# Reshaping a nanobody against a GntR family regulator

The target is a GntR family transcriptional regulator from Alphaproteobacteria, possibly a single domain of it.

Target sequence: MADEIEGPQGQGAYRRLLEDIRSGALAPGARLRETDLAERLGISRTPVREAIRQLEADGLVVHLPRQGATIRSLDHAEVVELYEMRIVLEGTAARLAARAASDIELAELAALNTELGQAPAGPQARELNRVFHRTLIEAARNRFLIKAMSALQKTLLILGPTTLSDPGRAQTAVGEHAAVLAALQARDGLAAEIAMRAHVEAALSARIRGMRGRELPMEDGV

Starting nanobody, numbered sequentially: QVQLQESGGGLVQAGGSLRLSCAASGNTSNILIMGWYRQAPGKEREFVASILLSGYAKYADSVKGRFTISRDNAKNTVYLQMNSLKPEDTAVYYCAVEVVVNGEVRPTPDYWGQGTQVTVSS

Predicted structure:
């Protein structure tokens, strides 16, 4: 309601549109029409325009000829490049967390992974995975690493449907998290880094397979 | 040792709302999971909702969409907002916590409150 808007209306509109992107209500490639969004959000067009400009500055929106403001869609090369940075940053986060994480933070990660193993595939598994990674990154206790990951997190929102909709991938991810956890519990930074890099590499592989699955196969049995 | 104090129970008509609170005191630094359970007369205690330190919440199917759990980690306090109450929600509601001991958490709560009565009339 009104108490969800604590700053200028543009900041409130931005947060709501970002949540729409996170939830999938605004999919990659979707056109952002100011009048439609203003009507849906119950506000004037000015704060919507400001929010779209902020999303554009974040790299989540692009202007396409004849289509106007559109949710950005990453190509195959961009996804690979994004994951290359994820491998470095999240691997380093795991190495630092092996030393810096408190015992209760390690117990939290273990609890989140147990819940992930019990959750149905799809949106619930996606949310548990996101919380697991966020908790681990914060436990690294490096403010510059956290900031760098935050900059990438927005781009992760526009990758399309979660790979954790596949029950096989969701269960494999639980095992990969368990390997990271075992290394963190042993306070072995190098092992934690290796395990996390392997996990993010597996996540990239699942993402690439999902992208090929959304593309039509060659007709006539290829 | 952790001590738990519930409040907010009472009598309410069907369709109404109540908000339960539970404050933890004592040695609270190891509290990982805070939650709510309930026990109707003649029935076994059953899970209602729990919330992890991170804020991730889990609910029994019977209360999803009607109840919302939240916690304030600075105050070591957990809340249960109960909306659209039904007569079958009538029970004693217990606050419970699970703590980390030697790096592990048991599958059942370690500490329990005394309970607060919630009665929903038709």
């Amino acid at each position: 309601m009104a108490d969800e808007i604590e700053g200028p209306q543009g900041q409130g509109a931005y947060r709501r549109l970002l949540e729409d992107i996170r939830s999938g209500a605004l999919a990659p490639g979707a056109r952002l029409r100011e009048t439609d969004l203003a009507e849906r959000l119950g506000i004037s067009r000015t704060p919507v325009r400001e929010a779209i400009r902020q999303l554009e500055a974040d790299g989540l929106v692009v202007h396409l000829p004849r289509q106007g403001a559109t949710i950005r869609s990453l190509d195959h090369a961009e996804v690979v490049e994004l994951y290359e940075m994820r491998i470095v940053l999240e691997g380093t986060a795991a190495r630092l967390a092996a030393r810096a994480a408190s015992d209760i933070e390690l117990a939290e990660l273990a609890a989140l992974n147990t819940e992930l193993g019990q959750a149905p595939a799809g949106p619930q598994a996606r949310e548990l995975n996101r919380v697991f990674h966020r908790t681990l990154i914060e436990a690294a206790r490096n403010r510059f690493l956290i900031k760098a990951m935050s900059a990438l997190q927005k781009t992760l929102l526009i990758l399309g449907p979660t790979t954790l909709s596949d029950p096989g991938r969701a269960q494999t991810a639980v095992g990969e998290h368990a390997a990271v956890l075992a290394a963190l519990q042993a306070r072995d930074g190098l092992a934690a880094e290796i395990a996390m890099r392997a996990h993010v590499e597996a996540a990239l592989s699942a993402r690439i397979r999902g992208m090929r699955g959304r593309e039509l196969p060659m007709e006539d049995g290829v | 040792q952790v001590q738990l104090q519930e409040s907010g129970g009472g009598l309410v008509q069907a369709g109404g709302s109540l908000r339960l609170s539970c404050a933890a005191s004592g040695n609270t630094s190891n509290i990982l999971i805070m939650g709510w359970y309930r026990q109707a007369p003649g029935k076994e205690r059953e899970f209602v909702a729990s919330i992890l330190l991170s804020g991730y919440a889990k609910y029994a199917d019977s209360v999803k969409g009607r109840f919302t759990i939240s916690r304030d980690n600075a105050k070591n306090t957990v809340y249960l907002q109960m909306n659209s109450l039904k007569p079958e929600d009538t029970a004693v509601y217990y606050c419970a916590v699970e703590v980390v001991v030697n790096g592990e958490v048991r599958p059942t709560p370690d500490y329990w409150g005394q309970g607060t009565q919630v009665t929903v009339s038709s």

All structures and binding effects here are computed predictions, not laboratory measurements.

## Round 1

What does N30G+I31L+Y56K do to the starting nanobody?

The variant is predicted to bind far worse, and no reliable complex emerges. In the starting design, which stays the parent, Tyr56 rests against target Leu112 and Leu128 and hydrogen-bonds to Gln124, while binder Asn30 and Ile31 only graze target Ile104. Lysine probably covers those leucines poorly, though its effect is not isolated.

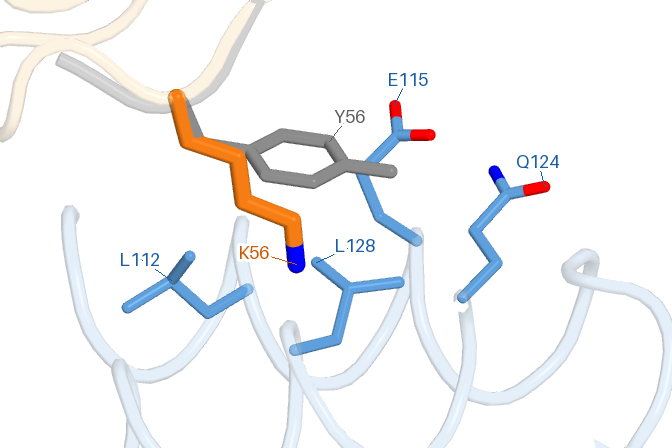
Y56K overlaid on the parent's pose near target Leu112, Gln124 and Leu128, with the old side chain gray, the new orange and target residues blue. Dashes in these pictures mark polar contacts in a single prediction; the discussion ignores those that don't recur across predictions.

## Round 2

How does the charge reversal E104K in the binder's CDR3 fare?

It is predicted to bind better and becomes the parent. Neither Glu104 nor Lys104 touches the target steadily, and binder Ser54 loses its packing against target Glu108, so the contacts do not explain the gain.

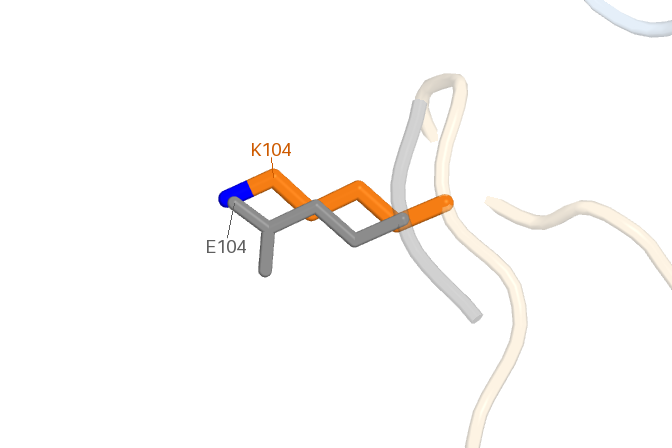
E104K, with no target residue near enough to draw.

## Round 3

What follows from L53Y+Y56W?

This pair is predicted to bind far worse. Tyr53 keeps the backbone hydrogen bond to target Glu108 but loses leucine's contact with Ile104. Trp56 gives up tyrosine's hydrogen bond and lies against target Leu112, Gln124, Glu127 and Leu128. The lost Ile104 contact is a plausible cause, but this round cannot separate the substitutions.

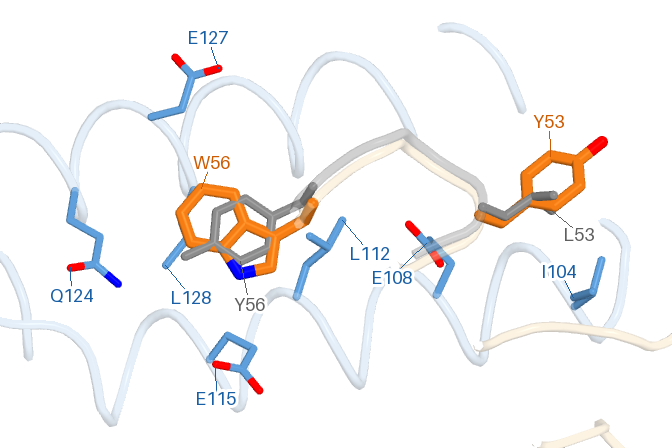
L53Y+Y56W among target Ile104, Glu108, Leu112 and Leu128.

## Round 4

How does L52W+Y56N compare with the parent?

It is predicted to bind far worse and cannot be placed with confidence. The parent's Leu52 and Tyr56 both meet target Leu112. Tryptophan may crowd that spot, while small, polar asparagine would replace little of the ring's surface.

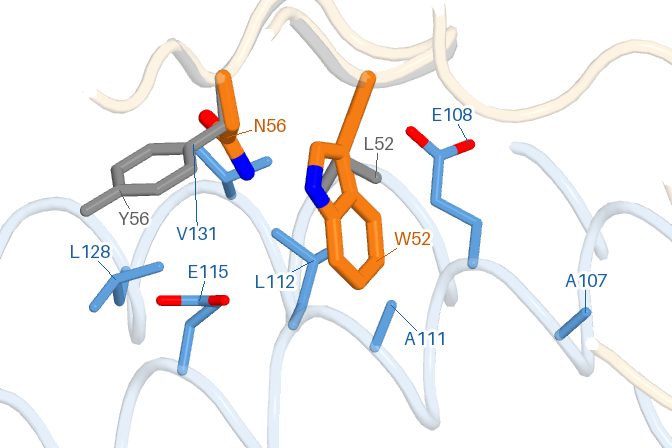
L52W+Y56N overlaid on the parent's pose near target Ala111, Leu112 and Leu128.

## Round 5

What happens with L32I+Y56Q?

The result is predicted to bind far worse, with no dependable binding mode. Binder Leu32 normally sits against target Ile104, Ala107 and Glu108. Isoleucine branches closer to the backbone and may fit differently, while glutamine removes the aromatic cover over target Leu112 and Leu128.

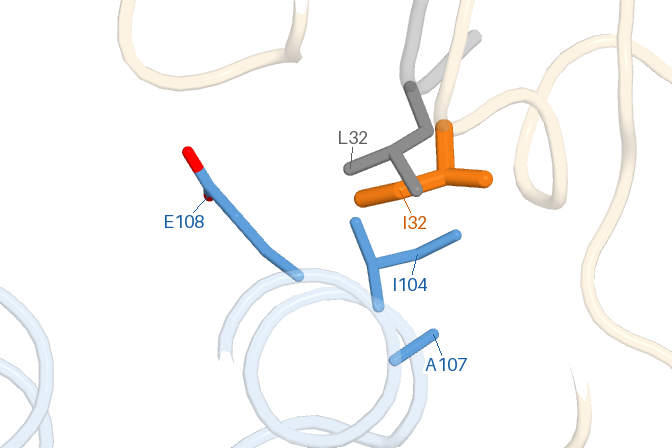
L32I beside target Ile104, Ala107 and Glu108.

## Round 6

What is the effect of S54Q+Y56W?

The variant is predicted to bind better, and both substitutions carry forward. Ser54 made backbone hydrogen bonds with target Glu108 and Arg134 and a further bond to Glu108. Gln54 retains the Glu108 backbone bond, packs against that residue and reaches target Glu138 with a hydrogen bond. Trp56 trades the bond to target Gln124 for broader packing across Leu112, Gln124, Glu127 and Leu128. Either change could contribute.

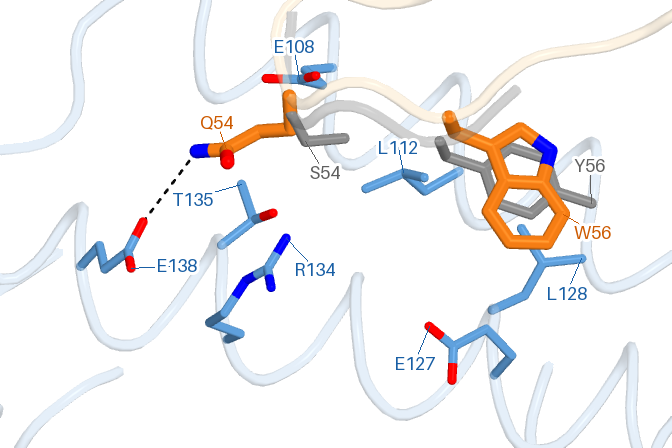
S54Q+Y56W with target Glu108, Leu112, Leu128 and Glu138.

## Round 7

Where does N30D+I31T+K58Y lead?

This design is predicted to bind far worse, and its position on the target is unresolved. Binder Asn30 and Ile31 are peripheral, whereas Lys58 forms a salt bridge with target Glu115. Tyrosine cannot supply that charge, a likely but unisolated cause.

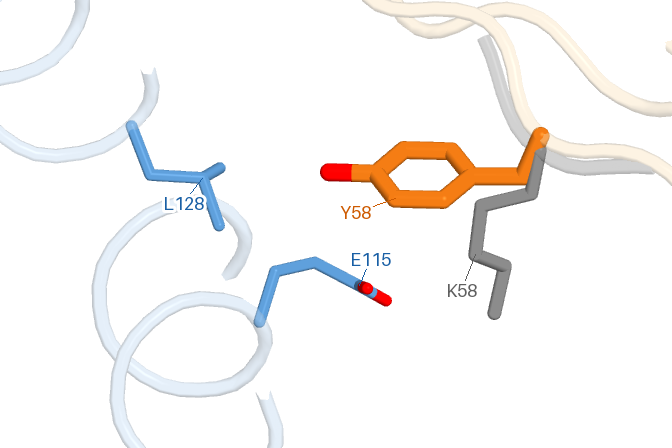
K58Y overlaid on the parent's pose near target Glu115 and Leu128.

## Round 8

What does the reversion Q54S do alone?

With serine restored, the nanobody is predicted to bind worse. Ser54 keeps the contacts with target Glu108 and adds a hydrogen bond there, but the Glu138 bond disappears, suggesting that glutamine's reach helps this parent. The setback is milder than in round 3, which also had Ser54 and Trp56, and so points to Tyr53 as the trouble there.

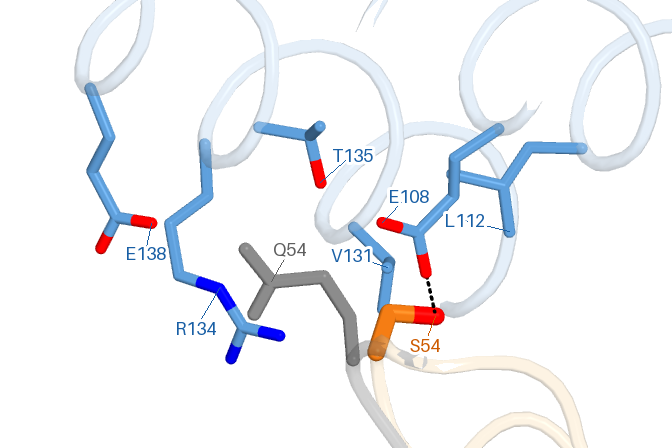
Q54S near target Glu108, Arg134 and Glu138.

## Round 9

Does L53R change the prediction?

It is predicted to bind about as well as the parent and is not kept. Arg53 preserves the contact with target Ile104 and the backbone bond to Glu108, adding a salt bridge to Glu108. The cost of stripping water from the charges may offset their attraction.

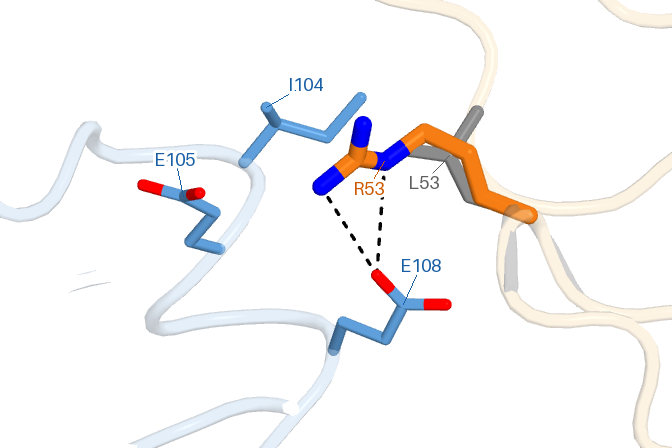
L53R beside target Ile104, Glu105 and Glu108.

## Round 10

How does the nanobody respond to L32K+W56F?

It is predicted to bind far worse, leaving no trustworthy complex to inspect. Lysine brings charge to where Leu32 meets nonpolar target Ile104 and Ala107, and phenylalanine offers the Leu112 and Leu128 patch less surface than tryptophan. Both could hurt.

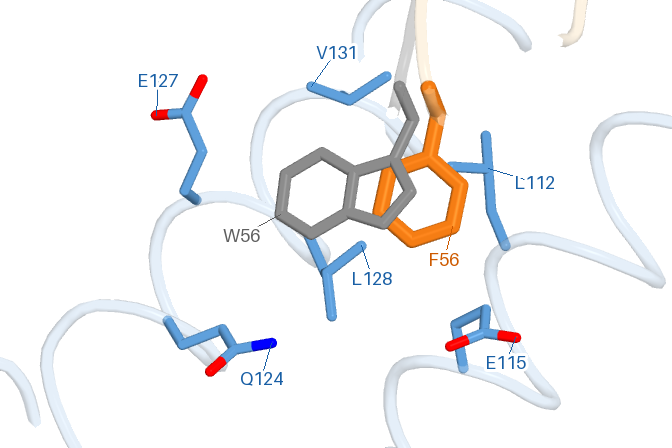
W56F near target Leu112, Gln124, Glu127 and Leu128.

## Round 11

What comes of I31N+L32Y+V100I?

The combination is predicted to bind far worse and finds no convincing placement. Binder Ile31 only brushes the target, but Leu32 and Val100 both lean on target Ile104 and Ala107. Enlarging both may overfill that space.

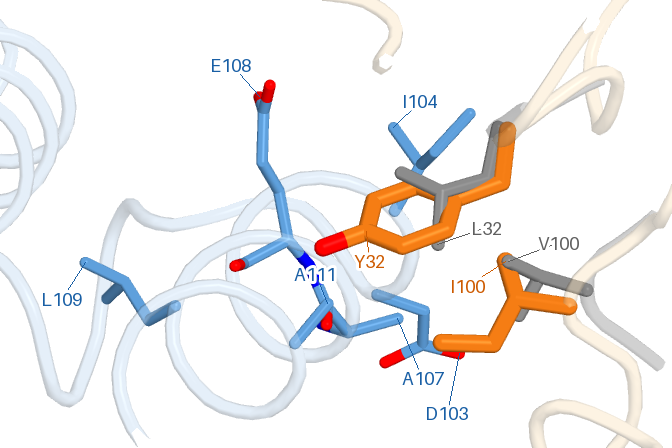
L32Y+V100I overlaid on the parent's pose near target Ile104, Ala107 and Glu108.

## Round 12

What about L32F by itself?

This single substitution is predicted to bind far worse. Phe32 still touches target Ala107 and Glu108 but exchanges Ile104 for Ala111, and binder Val100 loses contact with Ala107. The ring appears to disturb packing that leucine accommodates.

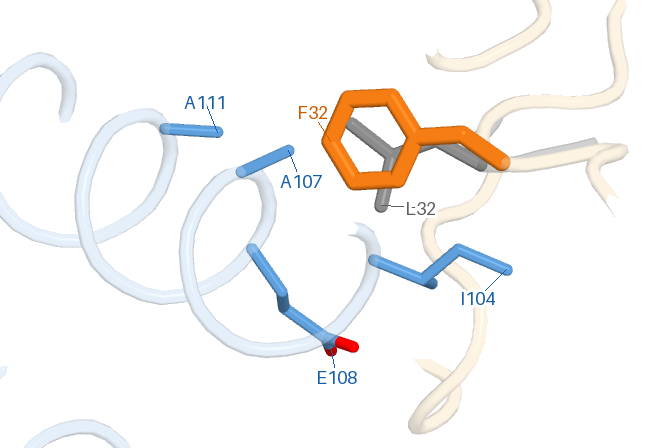
L32F with target Ile104, Ala107, Glu108 and Ala111.

## Round 13

How does W56S fare?

The serine variant is predicted to bind far worse. A hydrogen bond to target Glu115 replaces tryptophan's packing across Leu112, Gln124, Glu127 and Leu128, and binder Lys58 loses its salt bridge. A small polar group evidently cannot stand in for the broad ring.

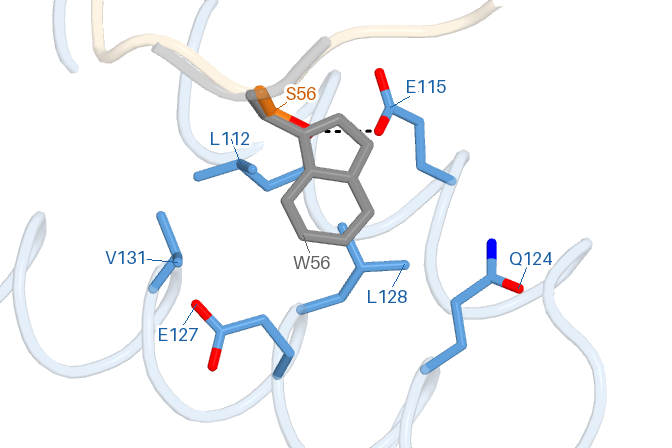
W56S near target Leu112, Glu115 and Leu128.

## Round 14

What do the asparagines of Q54N+K58N do?

Together they give a design predicted to bind far worse, with no credible docked arrangement. Asn54 may be too short to reach target Glu138 as glutamine does, and neutral Asn58 cannot reproduce lysine's salt bridge with target Glu115.

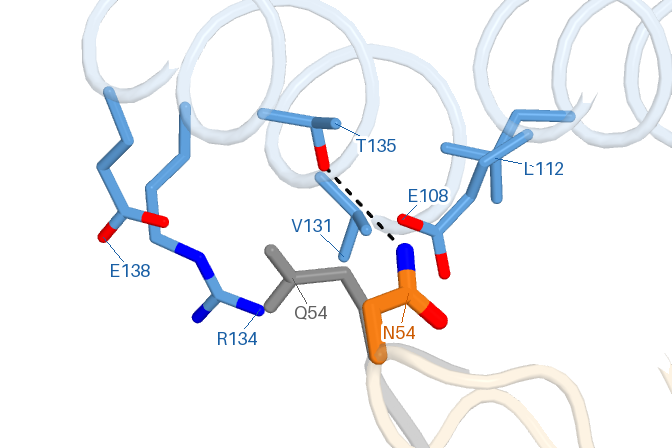
Q54N near target Glu108, Arg134 and Glu138.

## Round 15

How does N30T+L32I compare with the parent?

It is predicted to bind far worse. Thr30 skims target Ile104 as asparagine did, and Ile32 keeps leucine's partners, target Ile104, Ala107 and Glu108. Elsewhere, binder Trp56 loses target Leu112. A shift in seating is possible, but the local contacts do not explain so large a drop.

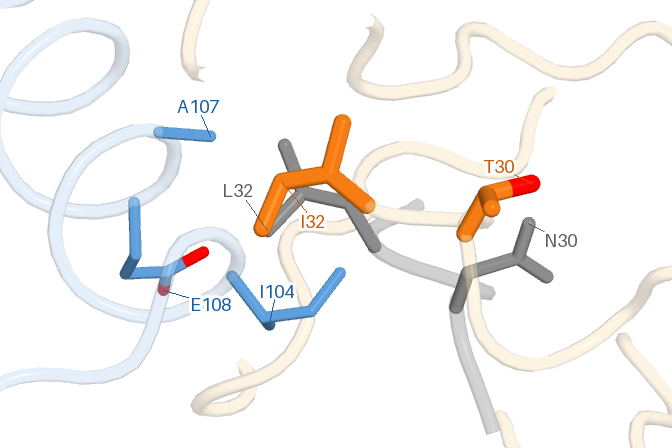
N30T+L32I beside target Ile104, Ala107 and Glu108.

## Round 16

What results from L53R+Q54S+E98N?

This variant is predicted to bind better and becomes the parent. Arg53 keeps leucine's contact with target Ile104 and swaps the Glu108 backbone bond for a salt bridge. Ser54 gives up target Glu138 but adds a hydrogen bond to Glu108 and a backbone bond with Arg134. Binder position 98 has no stable contact before or after. Since L53R alone is neutral and Q54S alone unfavorable, the gain may reflect cooperation between them or an indirect effect of E98N.

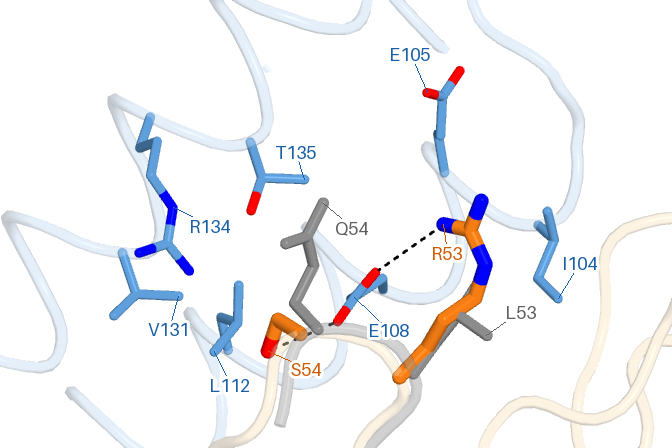
L53R+Q54S among target Ile104, Glu108 and Arg134.

## Round 17

What does G103Y do in CDR3?

Predicted binding is essentially unchanged, so the parent stays. Gly103 lightly touches target Asp103 and Ala107, whereas Tyr103 packs against target Asp103, Leu106 and Gln185, and binder Val100 also gains Asp103. Losing glycine's flexibility may cancel the benefit of added surface.

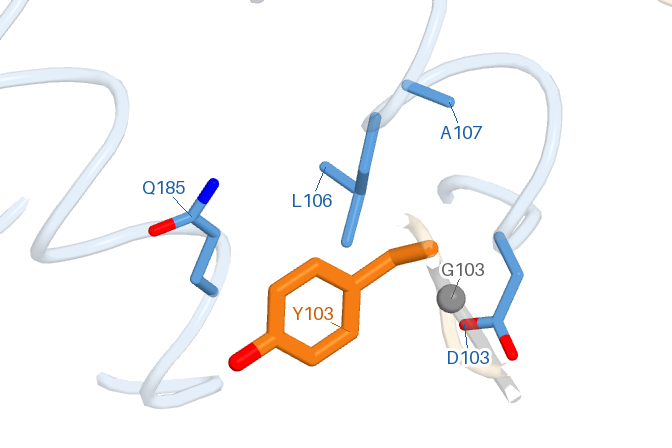
G103Y with target Asp103, Leu106, Ala107 and Gln185.

## What the target wants

The best design is that of round 16, carrying L53R+Y56W+E98N+E104K relative to the start. It is predicted to bind far better than the starting nanobody, with moderate confidence in the modelled interface.

Final sequence: QVQLQESGGGLVQAGGSLRLSCAASGNTSNILIMGWYRQAPGKEREFVASILRSGWAKYADSVKGRFTISRDNAKNTVYLQMNSLKPEDTAVYYCAVNVVVNGKVRPTPDYWGQGTQVTVSS

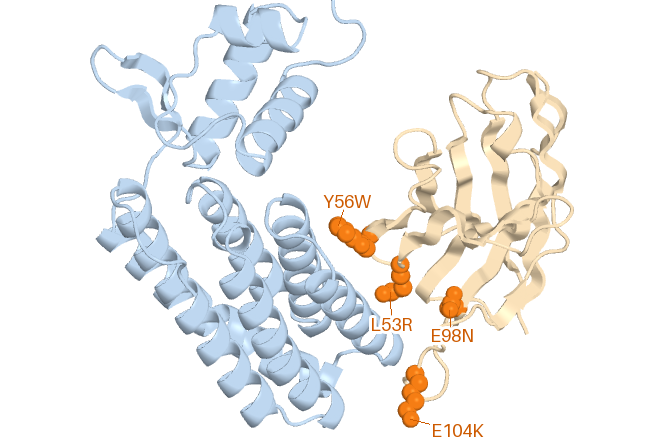
The final complex, with the target pale blue, the binder pale orange and side chains that differ from the start as orange spheres.

The predictions favor leucine at binder position 32, alongside Val100, against target Ile104 and Ala107. They also favor a large aromatic at 56 over target Leu112 and Leu128, tryptophan in the best design. That design retains Leu52 against target Ala111 and Leu112, and Lys58 paired with target Glu115, though neither is varied alone.

Around target Glu108, binder position 53 accepts leucine or arginine, both of which keep contact with target Ile104. Position 54 suits a hydrogen-bonding residue that depends on context: glutamine with Leu53, or serine with Arg53 and Asn98. Removing CDR3 glutamates accompanies predicted gains, perhaps because the target site is acidic, although only E104K is isolated.

The predictions argue against reshaping Leu32 or making position 56 small and polar, and less directly against aromatics at 52 or 53 and losing the charge at 58. Extra contacts alone do not ensure better predicted binding.